The starting design was an antibody Fv set against a DUF397 domain-containing protein from Pseudonocardiaceae. All structures and binding effects described here were calculated, and none was measured.

Target: MTPADRLAWRTSTRSSNGENCVEVAPTADGAIIRHSKNPDHGTIAFSHPEWVAFVREARDDVMSANGVAAITRIGTDTLVKSLNTEVELRFDDGEWSAFRAGAAAGEFDFSSQLASA

Starting Fv: VH: DVQLQESGPSLVKPSQTLSLTCSVTGDSITNGYWSWIRKFPGNRLEYMGYVSDDGDTYYNPSLKSRISITRDTSKNQYYLDLNSVTTEDTATYYCANGSLKYWGQGTLVTVSA VL: DIVLTQSPATLSVTPGNSVSLSCRASQSVLNLLHWYQQKSHESPRLLIKFTSQLKSGIPSRFSGSGSGTDFTLSINSVETEDFGMYFCQQSILLPVTFGGGTKLEIK

This is the structural model for those sequences.
Amino acid sequence: MTPADRLAWRTSTRSSNGENCVEVAPTADGAIIRHSKNPDHGTIAFSHPEWVAFVREARDDVMSANGVAAITRIGTDTLVKSLNTEVELRFDDGEWSAFRAGAAAGEFDFSSQLASA
Amino acid sequence: DVQLQESGPSLVKPSQTLSLTCSVTGDSITNGYWSWIRKFPGNRLEYMGYVSDDGDTYYNPSLKSRISITRDTSKNQYYLDLNSVTTEDTATYYCANGSLKYWGQGTLVTVSA
Amino acid sequence: DIVLTQSPATLSVTPGNSVSLSCRASQSVLNLLHWYQQKSHESPRLLIKFTSQLKSGIPSRFSGSGSGTDFTLSINSVETEDFGMYFCQQSILLPVTFGGGTKLEIK
């Protein structure tokens, strides 16, 4: 029962087989992202402006300039690599496509959700 | 270049309401959230609460509903009201943005008879 | 609330020597731990965010490390401008909380 366990973790409503999804949660000052299969293995944390930039970059499939994480393709998979830690999150095309669809629908616009932490 | 500036009285009597204004330049207060923090004598910092980009608020439970944070988007200002103050509310009060990267210079408020 | 305990309360150092400041959290904050410097009559200044990310414009002699509950701010070759108060702050849960501070002073 850690503070991380108490966060409002969510996936895109467009996820299938939710065990292999991009999971995100709001924090007091931004958001964190992890792979649902290995929640204890690594997270990448963003301040609010960095999270907004990351979500836009993922949604629009543009070059990462948020300063926290780089999004790259490896075959059909997507790698989200922390620029500041050793954490690397690898998602298959279905998982990443669901995240991008959620981002496009505004599902990860967390500014109003910091009030519920 | 975001700048925050506190203004308000430096002396408040016990049982009165402490009221402060934060004036923000360089960004709109409709972008992100905007906070109040205070520093007691002895260097203890306490997060008081915020107003969000949608106008929603968060208040530290330690303030037991004595706190109200409001805003005026036309003036790009947000406000702190702390009701029923005691000498224990004597502190330097800071406004800051949501990530606590940009802080005002702080204003000392003394609660004294 | 998550309690952050800083030690030592006061740290005396001769300029040119290196120091480490400790922050311990009562519960895991992952890497959502930040460091501030506050000099006399100034507002807090963000030095390091998310444990180890040095804010732009902060000298490279500052560094941060740790995870979970144990965190360290290190200053290589302390300069006279570095004296003042240092606070840690967690941002995983509201209310965000601050450590009690470490005063860095000239020996």

Residues are numbered sequentially along each chain, not by an antibody scheme. The light chain made most of the initial contacts. Its CDR-L1 and CDR-L3 covered the target's helical P3 and A4 and the loop from T27 to D29, where light H34 and S91 hydrogen-bonded to D29. Light F50 lay across the target strand from A45 to S47, and light K49 formed a salt bridge with target E50. Heavy Y33 and Y50 joined light L94 around L114 in the target's C-terminal tail.

## Heavy D54S/light L93Y

This mutant was a poorer predicted binder than the starting design. Heavy position 54 only grazed target S112 with either side chain. In CDR-L3, light L93 had rested on target P3, whereas the tyrosine lay against R6 and L7. Light I2 and L30 also lost their contacts with target P3 and A4, and light S91 its hydrogen bond to D29. The larger ring may have unsettled this corner, though the substitutions were not tested separately.

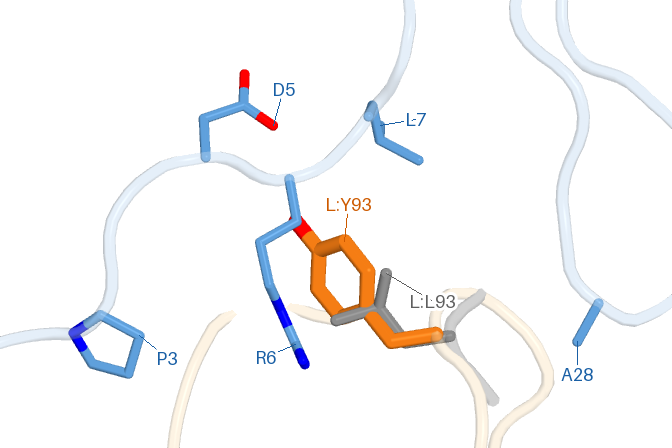
Light L93Y beside target P3, R6 and L7, with the old side chain gray, the new one orange and target residues blue. Dashes in these pictures mark polar contacts in a single prediction; the description keeps to bonds found in a majority of the models.

## Heavy D54R/light N31Q

With heavy D54R/light N31Q, the modelled interface improved, and the mutant became the current lead. In CDR-L1, light N31 had only skimmed target A45 and T85. Glutamine, one methylene longer, hydrogen-bonded to both the backbone and side chain of target T43 and leaned on A45. Heavy R54 found no stable partner. The amide's extra reach is the visible explanation, but the charge reversal may also have contributed.

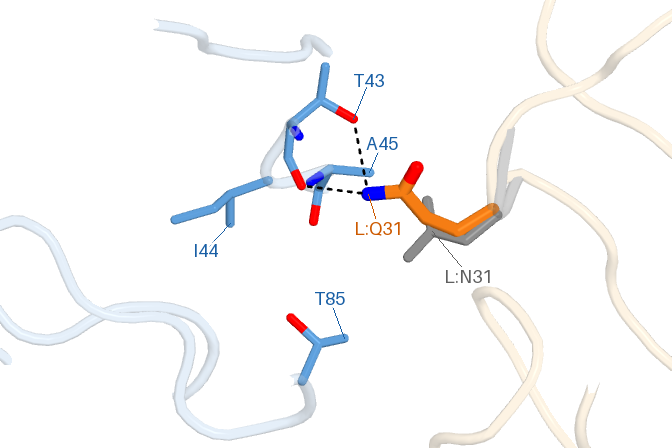
Light N31Q with target T43, I44, A45 and T85.

## Light S91Y

Light S91Y was predicted to be severely damaging. The CDR-L3 serine had sat against target D29, hydrogen-bonding to it, while its main chain bonded to that of A28. With tyrosine, the complex could not be placed reliably. So close an approach to the target loop probably left no room for a ring.

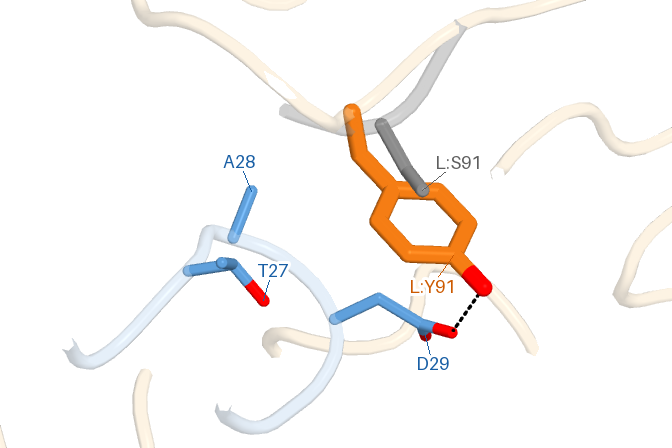
Light S91Y with target T27, A28 and D29.

## Light L94P

The calculation strongly disfavored light L94P. In the current lead, this CDR-L3 leucine touched target A28 and the tail from L114 to S116, and made main-chain hydrogen bonds with A115 and A117. Proline kept only a glancing contact with A28, and new contacts from light L93 to target R6 and L7 did not compensate. Proline has no amide hydrogen and restricts the backbone, which likely broke the pairing with the tail.

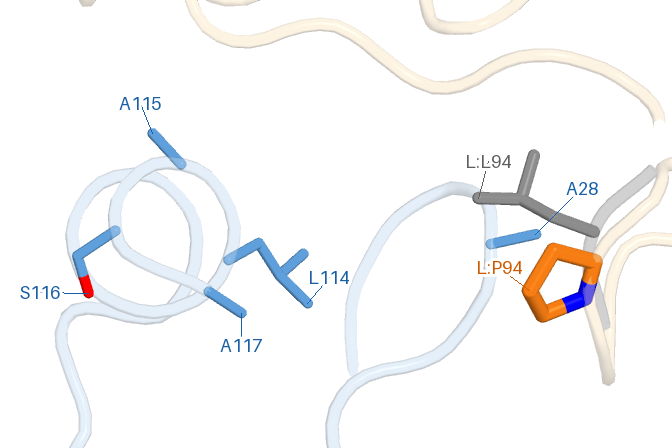
Light L94P with target A28 and the tail from L114 to A117.

## Heavy S52R

Heavy S52R was far inferior by the score. The serine, in CDR-H2, had only brushed target S111, and the arginine mutant gave no dependable binding geometry. A long, charged side chain may be hard to accommodate beside the tail, even where the original residue made little contact.

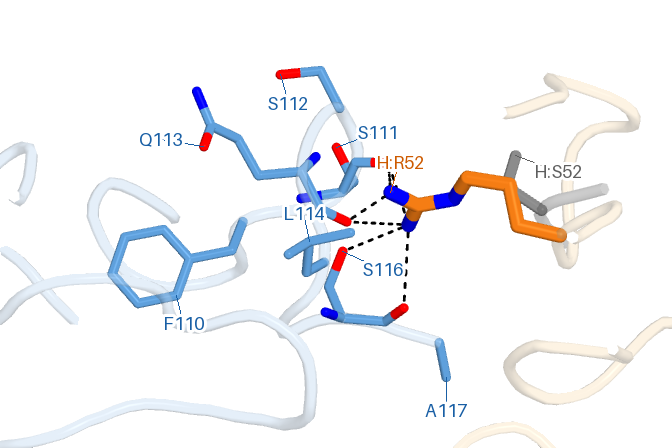
Heavy S52R with the target tail around F110, S111 and S112.

## Heavy D53Y/light Q31K

The modelled interface deteriorated sharply with heavy D53Y/light Q31K. Heavy D53 had been at the edge of target S111, while light Q31 had bonded to T43 and touched A45. Lysine cannot accept hydrogen bonds as an amide does, so losing that arrangement is plausible. However, the mutant's placement was too uncertain to show new contacts, and either substitution could have been responsible.

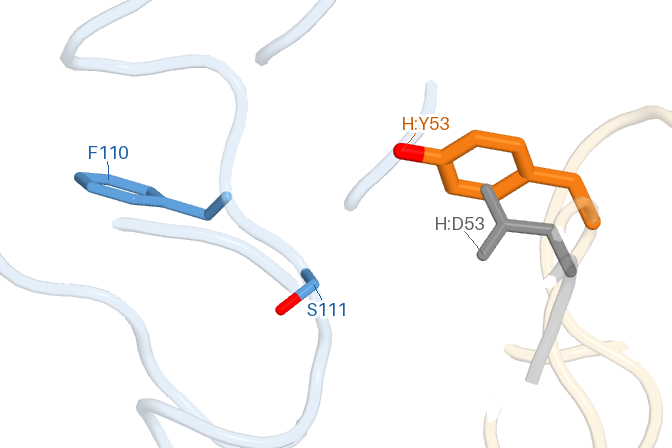
Heavy D53Y with target F110 and S111.

## Light S91A

Light S91A was predicted to be advantageous and became the current lead, carrying heavy R54 and light Q31 forward. Alanine gave up the serine's contacts with target D29 but retained the main-chain bond to A28. Elsewhere, heavy Y33 gained hydrogen bonds to the backbone of target S112 and Q113, and light L32 left A45. The hydroxyl was evidently dispensable. Taken with the tyrosine result, this suggests that small size mattered more here than polarity.

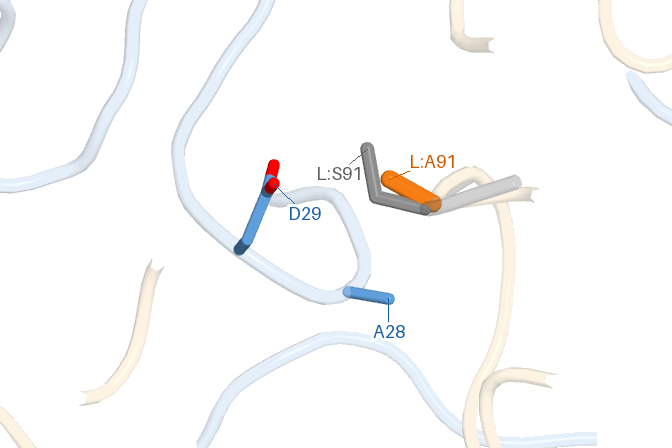
Light S91A with target A28 and D29.

## Heavy Y50F

Heavy Y50F gave a poorer predicted binder. The CDR-H2 tyrosine had both rested on target L114 and hydrogen-bonded to its backbone. Phenylalanine still touched L114, and also A115, but could not make that bond. Heavy Y33 lost its bonds to target S112 and Q113 as well, although heavy D53 gained one to S111. The missing hydroxyl probably helped hold the tail in position.

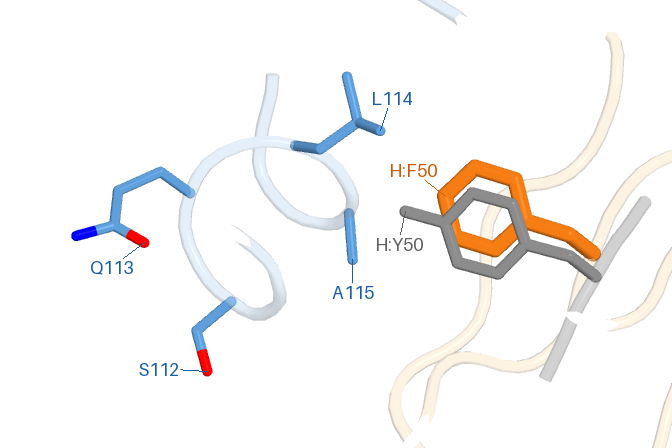
Heavy Y50F with the target tail from S112 to A115.

## Heavy S52G/light L32H

This pair was heavily disfavored by the calculation. Heavy S52 had been loosely adjacent to target S111 and S112, and light L32, in CDR-L1, had nestled against T27 and I32. No trustworthy arrangement emerged for the mutant. Glycine may have loosened CDR-H2, or a polar imidazole may have suited the largely nonpolar site poorly; the two effects could not be separated.

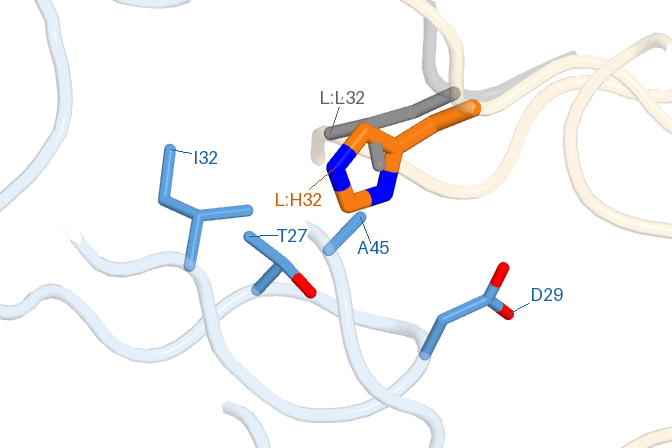
Light L32H with target T27, D29, I32 and A45.

## Heavy Y33K

With heavy Y33K, the modelled interface deteriorated greatly. This CDR-H1 tyrosine had contacted target H48, S111, S112 and L114 and hydrogen-bonded to the backbone of F110, S112 and Q113. Lysine offered only a bond to the S111 backbone, and heavy Y50 no longer lay against L114. A flexible cation apparently could not replace a broad ring and hydroxyl as a support for the tail.

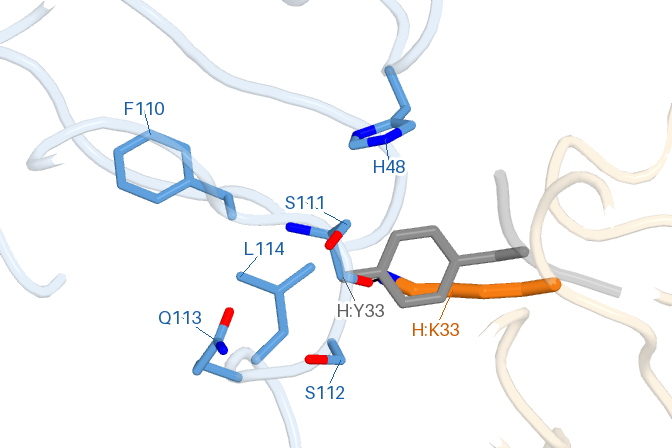
Heavy Y33K with target H48 and the tail from F110 to L114.

## Heavy Y50F/light F50L

Heavy Y50F/light F50L was inferior to the current lead by the score. Heavy position 50 again lost its bond to the target L114 backbone, and heavy Y33 lost its bonds to the tail. In CDR-L2, light F50 had covered target A45 and F46, while leucine reached only A45. A new salt bridge from heavy R54 to target D109 did not make up the difference. Since heavy Y50F was already disfavored alone, the leucine's share remained uncertain.

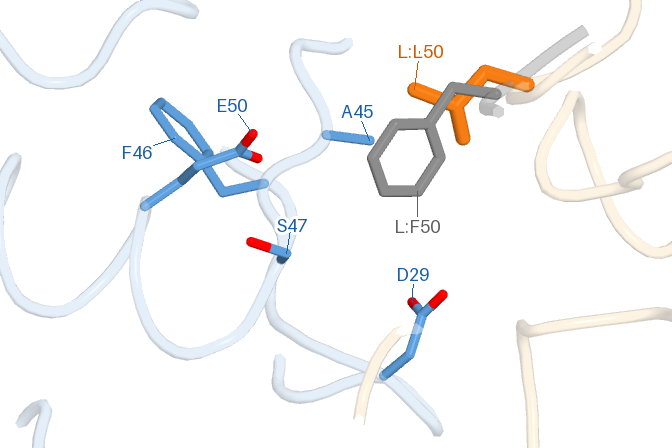
Light F50L with target A45, F46 and S47.

## Light L94Q

Light L94Q was predicted to be tolerated, with essentially no change, so the current lead kept its leucine. Glutamine lost the contact with target L114 but still touched A28, A115 and S116, and added a bond to the A28 backbone. Hydrogen bonds elsewhere were both gained and lost. Unlike proline, it preserved the main-chain pairing with target A115 and A117, suggesting that this mattered more than a hydrophobic side chain.

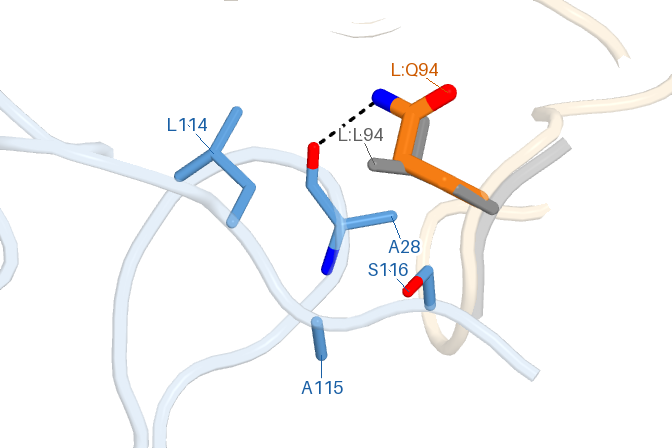
Light L94Q with target A28, L114, A115 and S116.

## Heavy D56Y

The calculation disfavored heavy D56Y. Aspartate and tyrosine both lay against target S112, so the larger CDR-H2 side chain found no new partner. Heavy Y33 lost its bonds to target S112 and Q113, while heavy D53 bonded to S111 and heavy R54 paired with D109. The ring may have nudged the tail into a less favorable position.

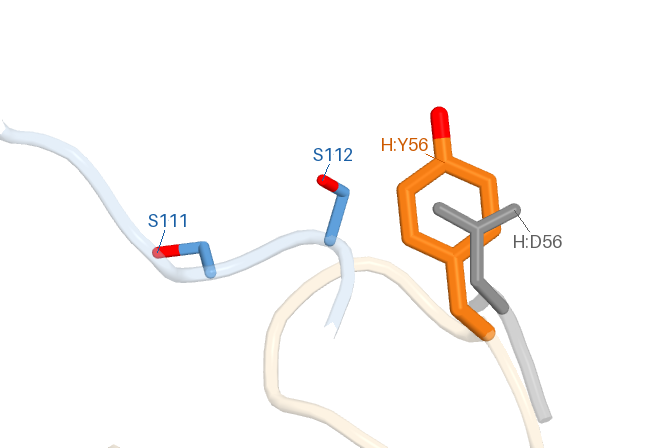
Heavy D56Y with target S111 and S112.

## Light F50V

Light F50V produced a much poorer predicted binder. Like leucine, valine touched target A45 but missed F46. Light Q31 also lost its bond to the target T43 backbone, and heavy Y33 its bonds to S112 and Q113, although heavy R54 reached D109. A short, branched side chain probably could not span the strand as the flat phenyl ring had.

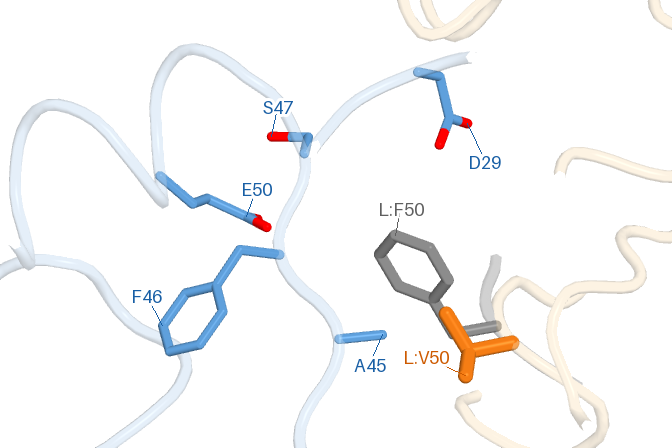
Light F50V with target A45, F46 and S47.

## Light S28P

Light S28P was superior by the score and became the current lead. Both serine and proline only grazed target P3, so direct contact does not explain the result. Light I92 gained a contact with target A4, and heavy S52 a hydrogen bond to the S111 backbone. Proline may have steadied CDR-L1 in a suitable conformation.

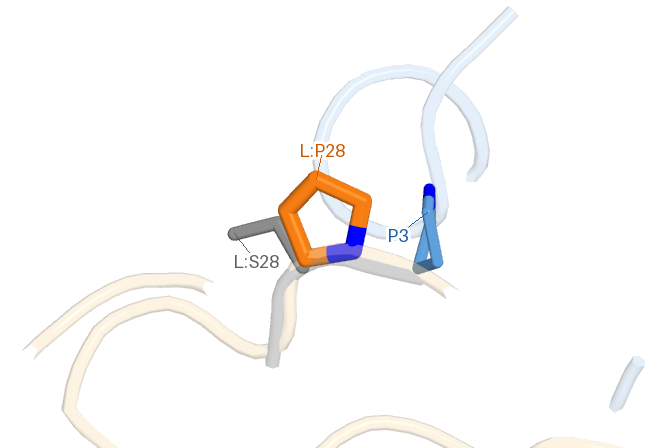
Light S28P with target P3.

## Heavy D53Y/S99I

Heavy D53Y/S99I was predicted to be damaging. Heavy D53 had rested on target S111, whereas tyrosine contacted H48 and S112. In CDR-H3, heavy S99 had just skirted target D29 and S47, and isoleucine pressed against D29. Heavy Y33 lost its bonds to the backbone of target F110 and Q113. Either a displaced tail or a hydrocarbon beside a carboxylate could account for the decline.

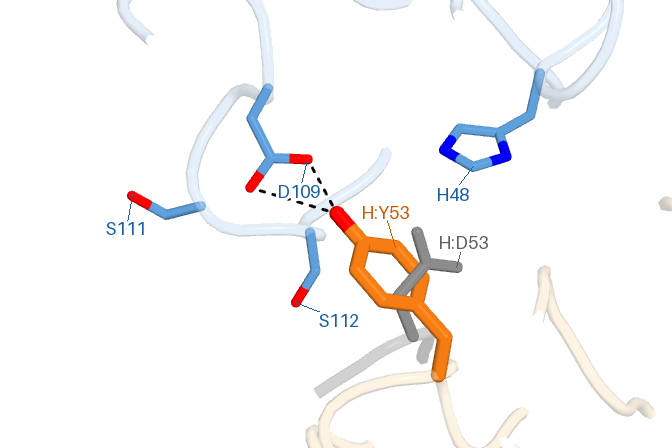
Heavy D53Y with target H48, D109, S111 and S112.

## The final design

The best design carried heavy D54R and light S28P/N31Q/S91A. It was a far better predicted binder than the start, with a confidently modelled interface.

Final Fv: VH: DVQLQESGPSLVKPSQTLSLTCSVTGDSITNGYWSWIRKFPGNRLEYMGYVSDRGDTYYNPSLKSRISITRDTSKNQYYLDLNSVTTEDTATYYCANGSLKYWGQGTLVTVSA VL: DIVLTQSPATLSVTPGNSVSLSCRASQPVLQLLHWYQQKSHESPRLLIKFTSQLKSGIPSRFSGSGSGTDFTLSINSVETEDFGMYFCQQAILLPVTFGGGTKLEIK

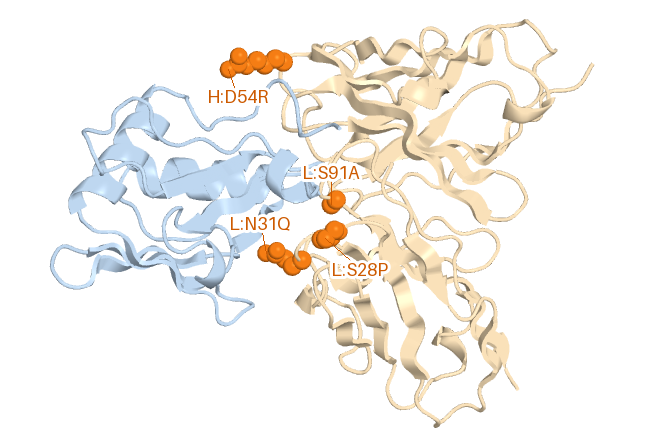
The final complex, with the target pale blue, the binder pale orange and side chains that differ from the start as orange spheres.

For this target, the predictions favored holding the C-terminal tail largely through its backbone. That called for tyrosines at heavy 33 and 50, each supplying a ring and a hydroxyl, and for leucine or glutamine at light 94, whose main chain paired with target A115 and A117. On the rest of the target, they favored phenylalanine at light 50 over A45 and F46, alanine at light 91 beside A28, and proline at light 28. Glutamine at light 31 reached target T43, though its benefit was seen only together with heavy R54. Light L32 against target I32, light H34 bonded to D29 and light K49 paired with E50 persisted in the final model.

The calculations argued against bulk at light 91, proline at light 94, a smaller aliphatic residue at light 50, lysine at heavy 33 and removal of the heavy Y50 hydroxyl. They also disfavored arginine at heavy 52 and tyrosine at heavy 56, as well as both pairs containing heavy D53Y, so short polar side chains looked the safer choice at those CDR-H2 positions.